The target, a RelE/ParE family toxin from a type II toxin-antitoxin system in Actinomycetes: MSDRYDLLVARPARRALTQELPIKIAMAVWELLDGALRNDPYRVGKPLRDPFVGQWVARRSSYRVRYRIDEDKHAVVVLDVRARADAYHPRRA

The starting nanobody, numbered sequentially along its chain: EVQLVESGGGVVQPGGSLRLSCVASRITIKGAPMAWYRQTPGNQRDWLATIVSADITFYADSVKGRFTVSRDNAKNTVYLQMNSLRPEDTALYYCRDEKKGYWGQGTLVTVSS

In silico complex, binder last:
């Protein structure tokens, strides 16, 4: 029985989540990663073309996530996370 | 019944340090998004820090670099290490289970100049 994918977060993506992104965006990204992405990475995003064959991108209104799916390990490897330009809002109380 | 119990508050001089603890019972904190907030009289609770699984942590700009959130799953406890304290850090400090919405009772931190 194969359920959720394991989640691996590469160093650039971890840095983005913990240091670079506006905090509300970073938290929303984490929710996607630990939820829908692990449940069904093929439905959450779309595959990229050459020269990035084998990579995927999931887009949301305020961010995008670049990842690859490692079926041998049953894992999703998160490669990069970026805020989208229209989501540039500094965190306020 | 679920309980979150904060401790470690007290009176400290500016520039000092305190470590707050939040012990959970009747829920497990392992894998749960746990957070620290603070509140001054007449104001809303301000979010400070959140720890999610796998050592990933998030901080409000006002405390980044000075405060560190961590947890010990074996003790079912979340910590907030507060360094370089300033008078504006004076507040009642709460921990929270962000998913389930449980709050602790708070622990008072006073930074007197």
């Amino acid at each position: 029985m194969s359920d959720r994918y394991d989640l691996l977060v590469a160093r650039p993506a971890r840095r983005a989540l913990t240091q670079e992104l506006p905090i509300k965006i970073a938290m929303a990204v984490w929710e996607l990663l630990d939820g829908a992405l692990r449940n069904d990475p093929y439905r959450v995003g779309k595959p990229l073309r050459d020269p990035f064959v084998g990579q995927w991108v999931a887009r949301r209104s305020s961010y995008r996530v670049r990842y690859r799916i490692d079926e041998d390990k049953h894992a999703v490897v998160v490669l990069d996370v970026r805020a989208r330009a229209d989501a540039y809002h500094p965190r306020r109380a | 019944e679920v309980q979150l119990v904060e401790s470690g508050g007290g009176v400290v001089q500016p520039g000092g340090s305190l470590r707050l603890s939040c012990v959970a019972s009747r829920i497990t904190i392992k894998g749960a998004p746990m957070a620290w907030y603070r509140q001054t009289p007449g104001n809303q609770r301000d979010w400070l820090a959140t720890i999610v699984s796998a050592d990933i942590t998030f901080y409000a700009d006002s405390v980044k670099g000075r405060f560190t959130v961590s947890r010990d799953n074996a003790k079912n406890t979340v910590y907030l290490q507060m360094n370089s304290l300033r008078p504006e850090d004076t507040a009642l400090y709460y921990c929270r289970d962000e998913k389930k919405g449980y709050w602790g009772q708070g622990t008072l931190v006073t930074v007197s100049s």

The site was a mostly nonpolar, helical surface on the toxin. The nanobody met it largely through CDR2: Val52 lay against target Trp30, Ile56 against Arg14 and Trp30, and Phe58 across Ile23, Ala26, Met27 and Trp30. Framework residue Trp47 also leaned on the target's Ile23 and Met27.

Nothing was measured in a lab; every structure and outcome here is a computer prediction. Each design added mutations to the baseline, the best design up to that point, and was compared with it.

## Design 1: position 58

Phe58Ile sent computed binding sharply down. The binder's phenyl ring had covered target Ile23, Ala26, Met27 and Trp30, and without it the nanobody could not be placed reliably. Isoleucine is also hydrophobic, but it is shorter and branched, and probably could not span the same surface.

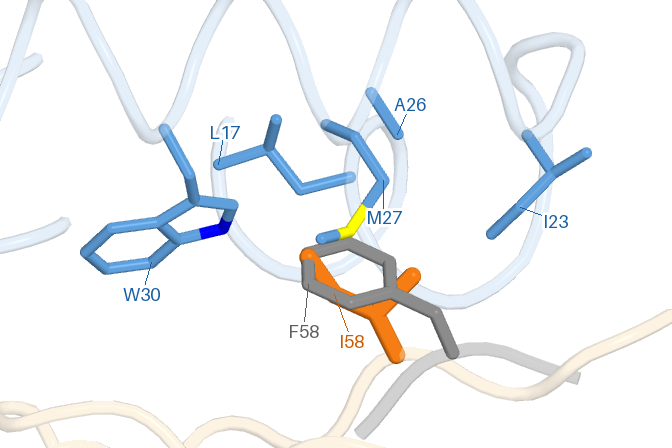
Phe58Ile beside target Ile23, Ala26, Met27 and Trp30, with the old side chain in gray, the new one in orange and target residues in blue. Each close-up shows one of several predicted models, with close polar atoms joined by dashes; only those that persist from model to model count as bonds in the text.

## Design 2: positions 53, 54 and 56

With Ser53Asp + Ala54His + Ile56Leu, computed binding fell a long way. Binder Ser53 and Ala54 had made no consistent contact, while Ile56 had rested on target Arg14 and Trp30. The new complex was too uncertain to show whether the added charge, the histidine ring or the altered branching was responsible.

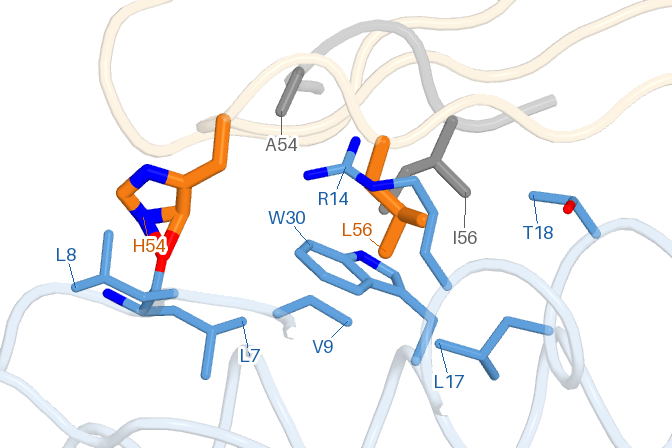
Ile56Leu and Ala54His near target Val9, Arg14 and Trp30.

## Design 3: positions 53 and 59

Ser53Ala + Tyr59Ile raised computed binding, and this became the baseline. Binder Ala53 settled against target Trp30, which the serine had not steadily reached; a methyl group is a natural neighbor for an indole ring. Ile59 only grazed target Ile23, as the tyrosine had. This design alone could not say which mutation helped.

In the new baseline, binder Phe58 also reached target Leu17, Ile56 reached Val9 on a strand, and the backbone of Ala54 hydrogen-bonded to Arg14.

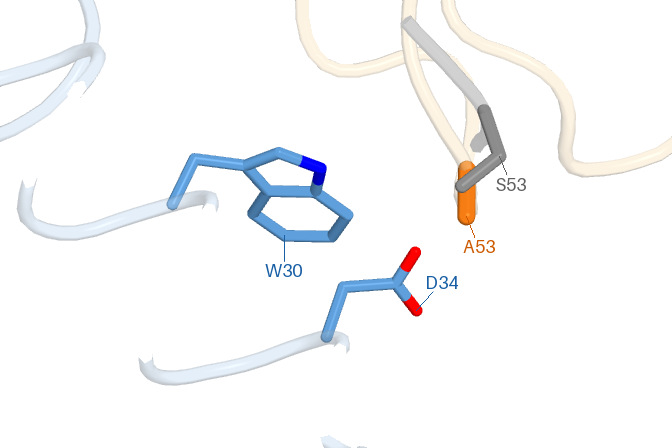
Ser53Ala beside target Trp30 and Asp34.

## Design 4: position 56

Computed binding dropped steeply with Ile56Gln. The isoleucine had sat among target Val9, Arg14 and Trp30, and no dependable arrangement emerged for the glutamine. Its amide is costly to bury without hydrogen-bond partners, so both the shape and the nonpolar character of isoleucine may have mattered.

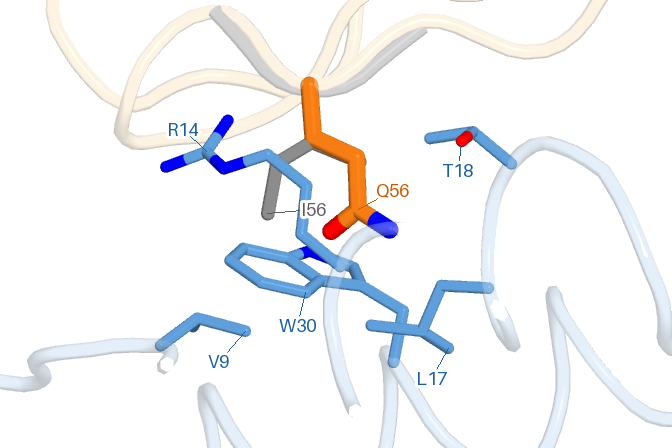
Ile56Gln laid onto the earlier design's pose, among target Val9, Arg14 and Trp30.

## Design 5: positions 54, 58 and 59

Ala54Gly + Phe58Val + Ile59Ala took computed binding far down and left the binder's position unclear. All three side chains shrank. Ala54 had bonded to target Arg14 through its backbone and Ile59 had only brushed Ile23, so losing the broad Phe58 contact was the likeliest cause, though the mutations were not separated.

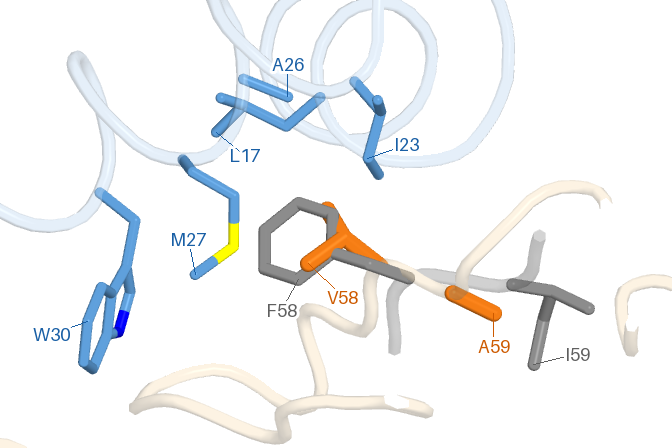
Phe58Val and Ile59Ala near target Leu17, Ile23, Ala26, Met27 and Trp30.

## Design 6: positions 56, 58 and 59

Under Ile56Leu + Phe58Leu + Ile59Leu, computed binding again went down heavily. The side chains stayed hydrophobic, yet no trustworthy interface formed. Binder Ile56 and Phe58 had both bordered target Trp30, and the result suggested that shape mattered at one or both positions.

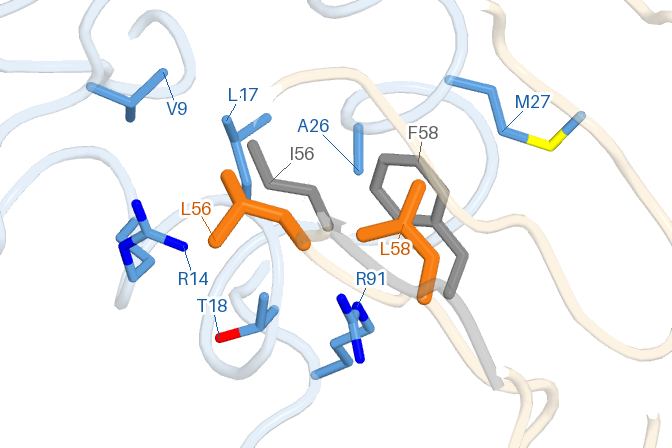
Phe58Leu and Ile56Leu near target Val9, Arg14, Leu17, Ala26 and Met27.

## Design 7: position 58

Phe58Met lowered computed binding, though less drastically than isoleucine had. The methionine kept contact with target Ile23, Ala26 and Met27 but lost Leu17 and Trp30. A long, flexible chain could apparently cover part of the patch, but lacked the width of a ring.

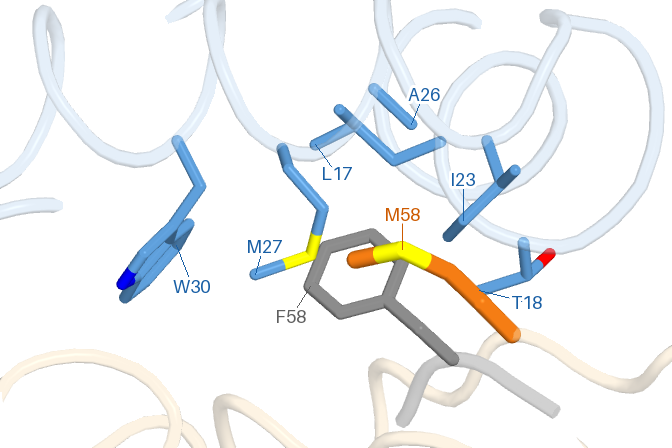
Phe58Met among target Leu17, Ile23, Ala26, Met27 and Trp30.

## Design 8: position 53

Ala53Ser left computed binding about where it was, and the baseline kept its alanine. Restoring the serine removed this residue's contact with target Trp30, while binder Ile56 picked up Thr18. Since undoing Ser53Ala cost so little, Tyr59Ile probably supplied the gain in design 3, although its faint contact does not explain how.

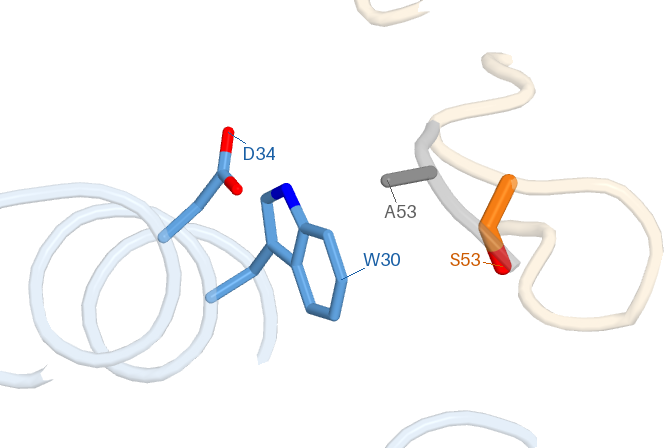
Ala53Ser beside target Trp30 and Asp34.

## Design 9: positions 31 and 56

A large fall in computed binding followed Gly31Ile + Ile56Leu. Binder Gly31, in CDR1, had just skimmed target Asp34, and Ile56 had nestled against Val9, Arg14 and Trp30. The new contacts could not be resolved. Every design carrying Leu56 had fared badly, but always alongside other mutations, and here bulk in place of a glycine could also have hurt.

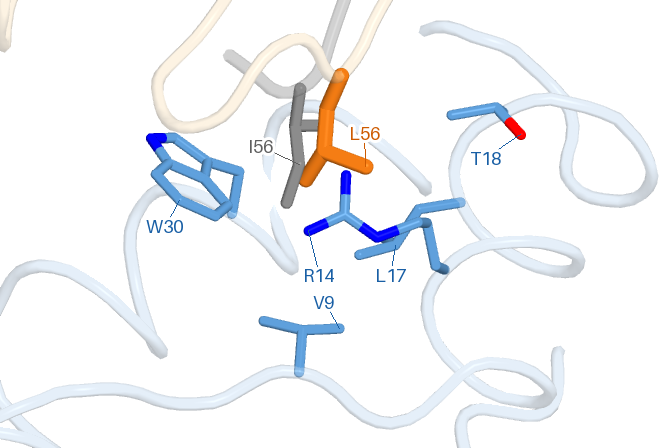
Ile56Leu among target Val9, Arg14 and Trp30.

## Design 10: positions 50, 56 and 57

Thr50Asn + Ile56Phe + Thr57Leu pushed computed binding far down. Binder Phe56 kept the isoleucine's contacts with target Val9, Arg14 and Trp30 and added Thr18. Positions 50 and 57 stayed at the fringe, near target Met27 and Thr18 respectively. These contacts do not account for the loss; touching more of the target need not mean fitting it better.

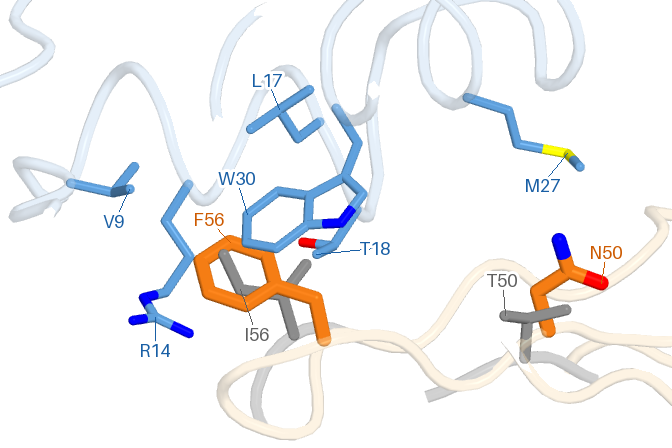
Ile56Phe and Thr50Asn near target Val9, Arg14, Thr18, Met27 and Trp30.

## Design 11: position 58

With Phe58Gly, computed binding plunged. Removing the side chain took away the binder's bridge between target Leu17, Ile23, Ala26, Met27 and Trp30, and no clear docking arrangement survived. Glycine also loosens the backbone, which may have added to the cost.

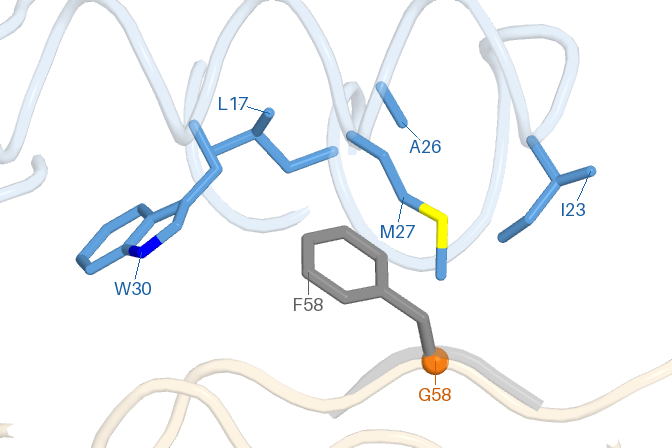
Phe58Gly laid onto the earlier design's pose, beside target Leu17, Ile23, Ala26, Met27 and Trp30.

## Design 12: positions 31, 53 and 58

Gly31Arg + Ala53Val + Phe58Arg brought computed binding sharply down. Binder Arg31 might in principle have paired with target Asp34, but the complex was too uncertain to show that, or how Val53 met Trp30. Putting a charge where Phe58 had covered a nonpolar patch was plausibly the main problem.

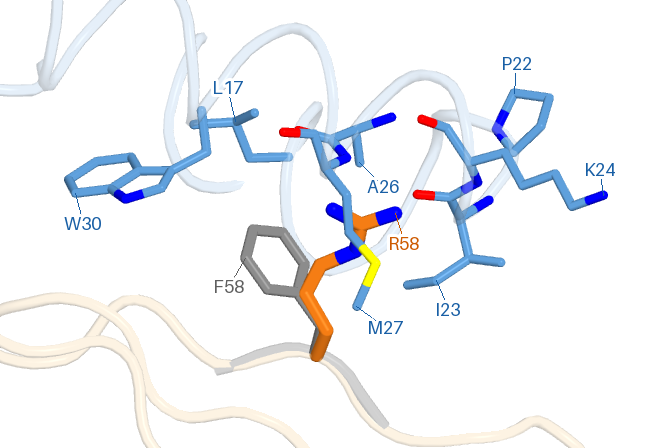
Phe58Arg laid onto the earlier design's pose, near target Leu17, Ile23, Ala26, Met27 and Trp30.

## Design 13: position 54

Ala54Leu sent computed binding sharply up and was carried into the baseline. The binder kept its backbone hydrogen bond to target Arg14, and the longer side chain now reached Val9. Leucine probably filled nonpolar space beside the target's strand that alanine had left open. As the only mutation, it could take the credit.

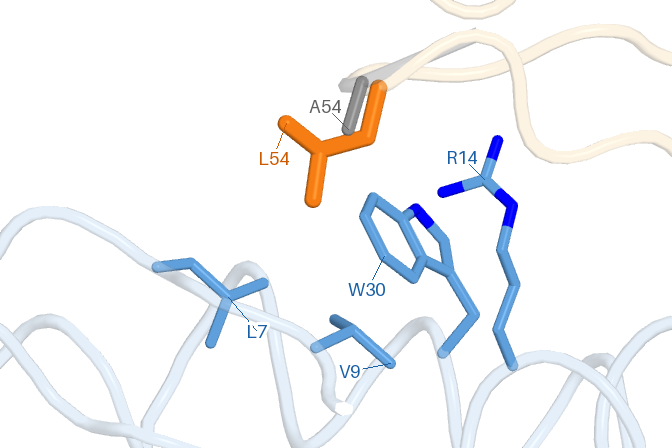
Ala54Leu beside target Leu7, Val9, Arg14 and Trp30.

## Design 14: positions 54 and 58

Computed binding went far down with Leu54Tyr + Phe58Pro. Neither the leucine's contact with target Val9 nor the phenylalanine's hold on the helical patch had a reliable counterpart. Proline removes the aromatic ring and constrains the backbone, which could have been enough, so the design said little about tyrosine itself.

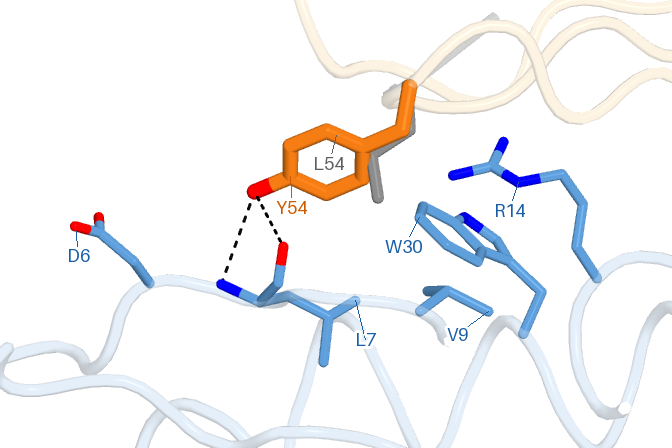
Leu54Tyr near target Leu7, Val9, Arg14 and Trp30.

## Design 15: positions 55, 58 and 59

Asp55Gly + Phe58Trp + Ile59Val moved computed binding up, and all three entered the baseline. Binder Trp58 kept the contacts with target Ile23, Ala26, Met27 and Trp30 and added a hydrogen bond to the backbone of Leu17, presumably through the ring NH that phenylalanine lacks.

Binder Gly55 formed a backbone hydrogen bond to target Arg14, which Asp55 had only brushed; glycine's flexibility may have allowed the loop to adjust. Ile56 gained target Thr18, while Val59 stayed marginal beside Ile23. Either new bond could have helped, and their shares were not separated.

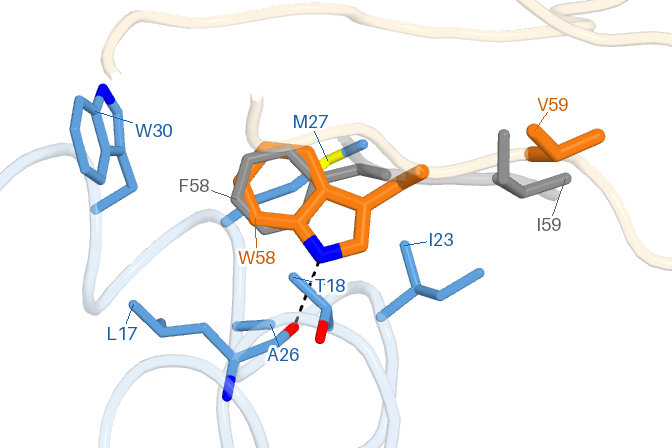
Phe58Trp and Ile59Val near target Leu17, Ile23, Ala26, Met27 and Trp30.

## Design 16: position 58

Trp58Ser drove computed binding steeply down. The tryptophan had both covered the target's nonpolar patch and bonded to the Leu17 backbone. Serine can donate a hydrogen bond too, but was probably too short for either job, and the binder no longer had a well-defined place on the toxin.

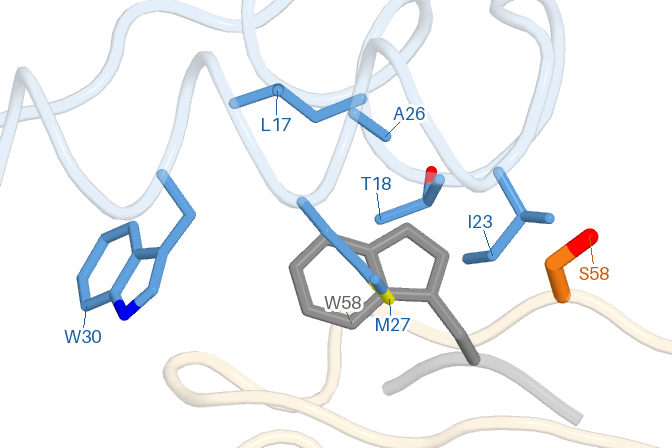
Trp58Ser beside target Leu17, Ile23, Ala26, Met27 and Trp30.

## Design 17: positions 52, 54 and 55

After Val52Ile + Leu54Tyr + Gly55Leu, computed binding was much lower. In the baseline, binder Val52 had touched target Trp30, Leu54 had fitted against Leu7, Val9 and Trp30, and the backbones of Leu54 and Gly55 had bonded to Arg14. Enlarging all three may have crowded the loop, but the predicted complex was too unsettled to tell.

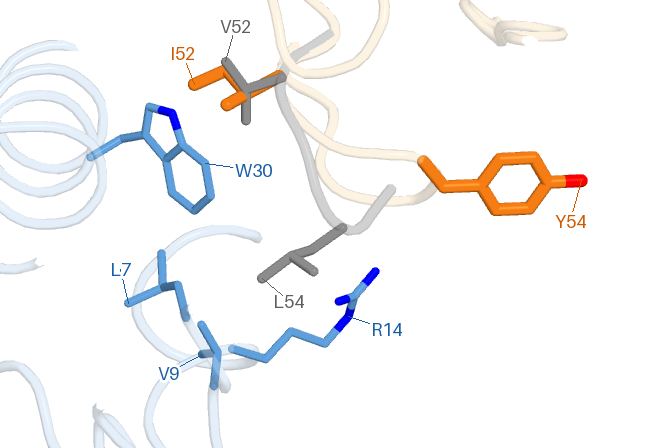
Leu54Tyr and Val52Ile laid onto the earlier design's pose, near target Leu7, Val9, Arg14 and Trp30.

## The best design

Design 15 was the best overall, with a confidently predicted interface and computed binding far above the start. It carried Ser53Ala + Ala54Leu + Asp55Gly + Phe58Trp + Tyr59Val.

Its sequence: EVQLVESGGGVVQPGGSLRLSCVASRITIKGAPMAWYRQTPGNQRDWLATIVALGITWVADSVKGRFTVSRDNAKNTVYLQMNSLRPEDTALYYCRDEKKGYWGQGTLVTVSS

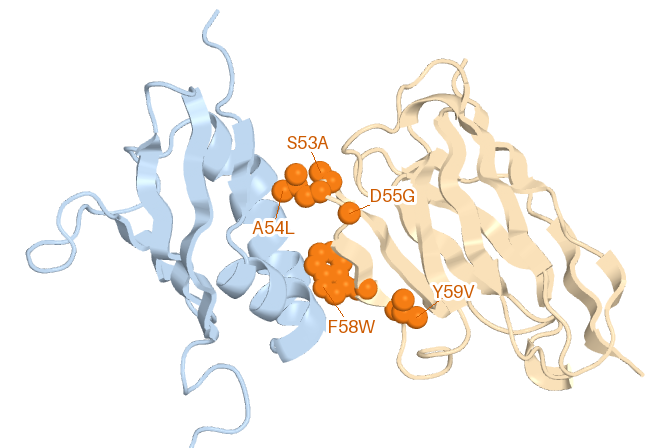
The whole final complex, with the target in pale blue, the binder in pale orange and the side chains that differ from the start as orange spheres.

## What this target wants

The predictions favored a nonpolar CDR2 fitted around target Trp30. Binder position 58 needed a broad aromatic ring over target Ile23, Ala26, Met27 and Trp30. Phenylalanine served, and the best design's tryptophan also bonded to the Leu17 backbone. Leucine at binder position 54, reaching target Leu7 and Val9, gave the clearest single gain. Position 56 did best as isoleucine, and glycine at 55 accompanied a further backbone bond to target Arg14.

Binder Trp47 and Val52 supported the interface, though neither was tested alone. Position 53 accepted alanine or serine, and the better designs had isoleucine or valine at 59, despite little contact there.

The predictions argued against any nonaromatic residue tried at 58, and against glutamine at 56. Leucine or phenylalanine at 56, tyrosine at 54 and bulky residues at 31 also deserve caution, although they appeared only in combination with other mutations.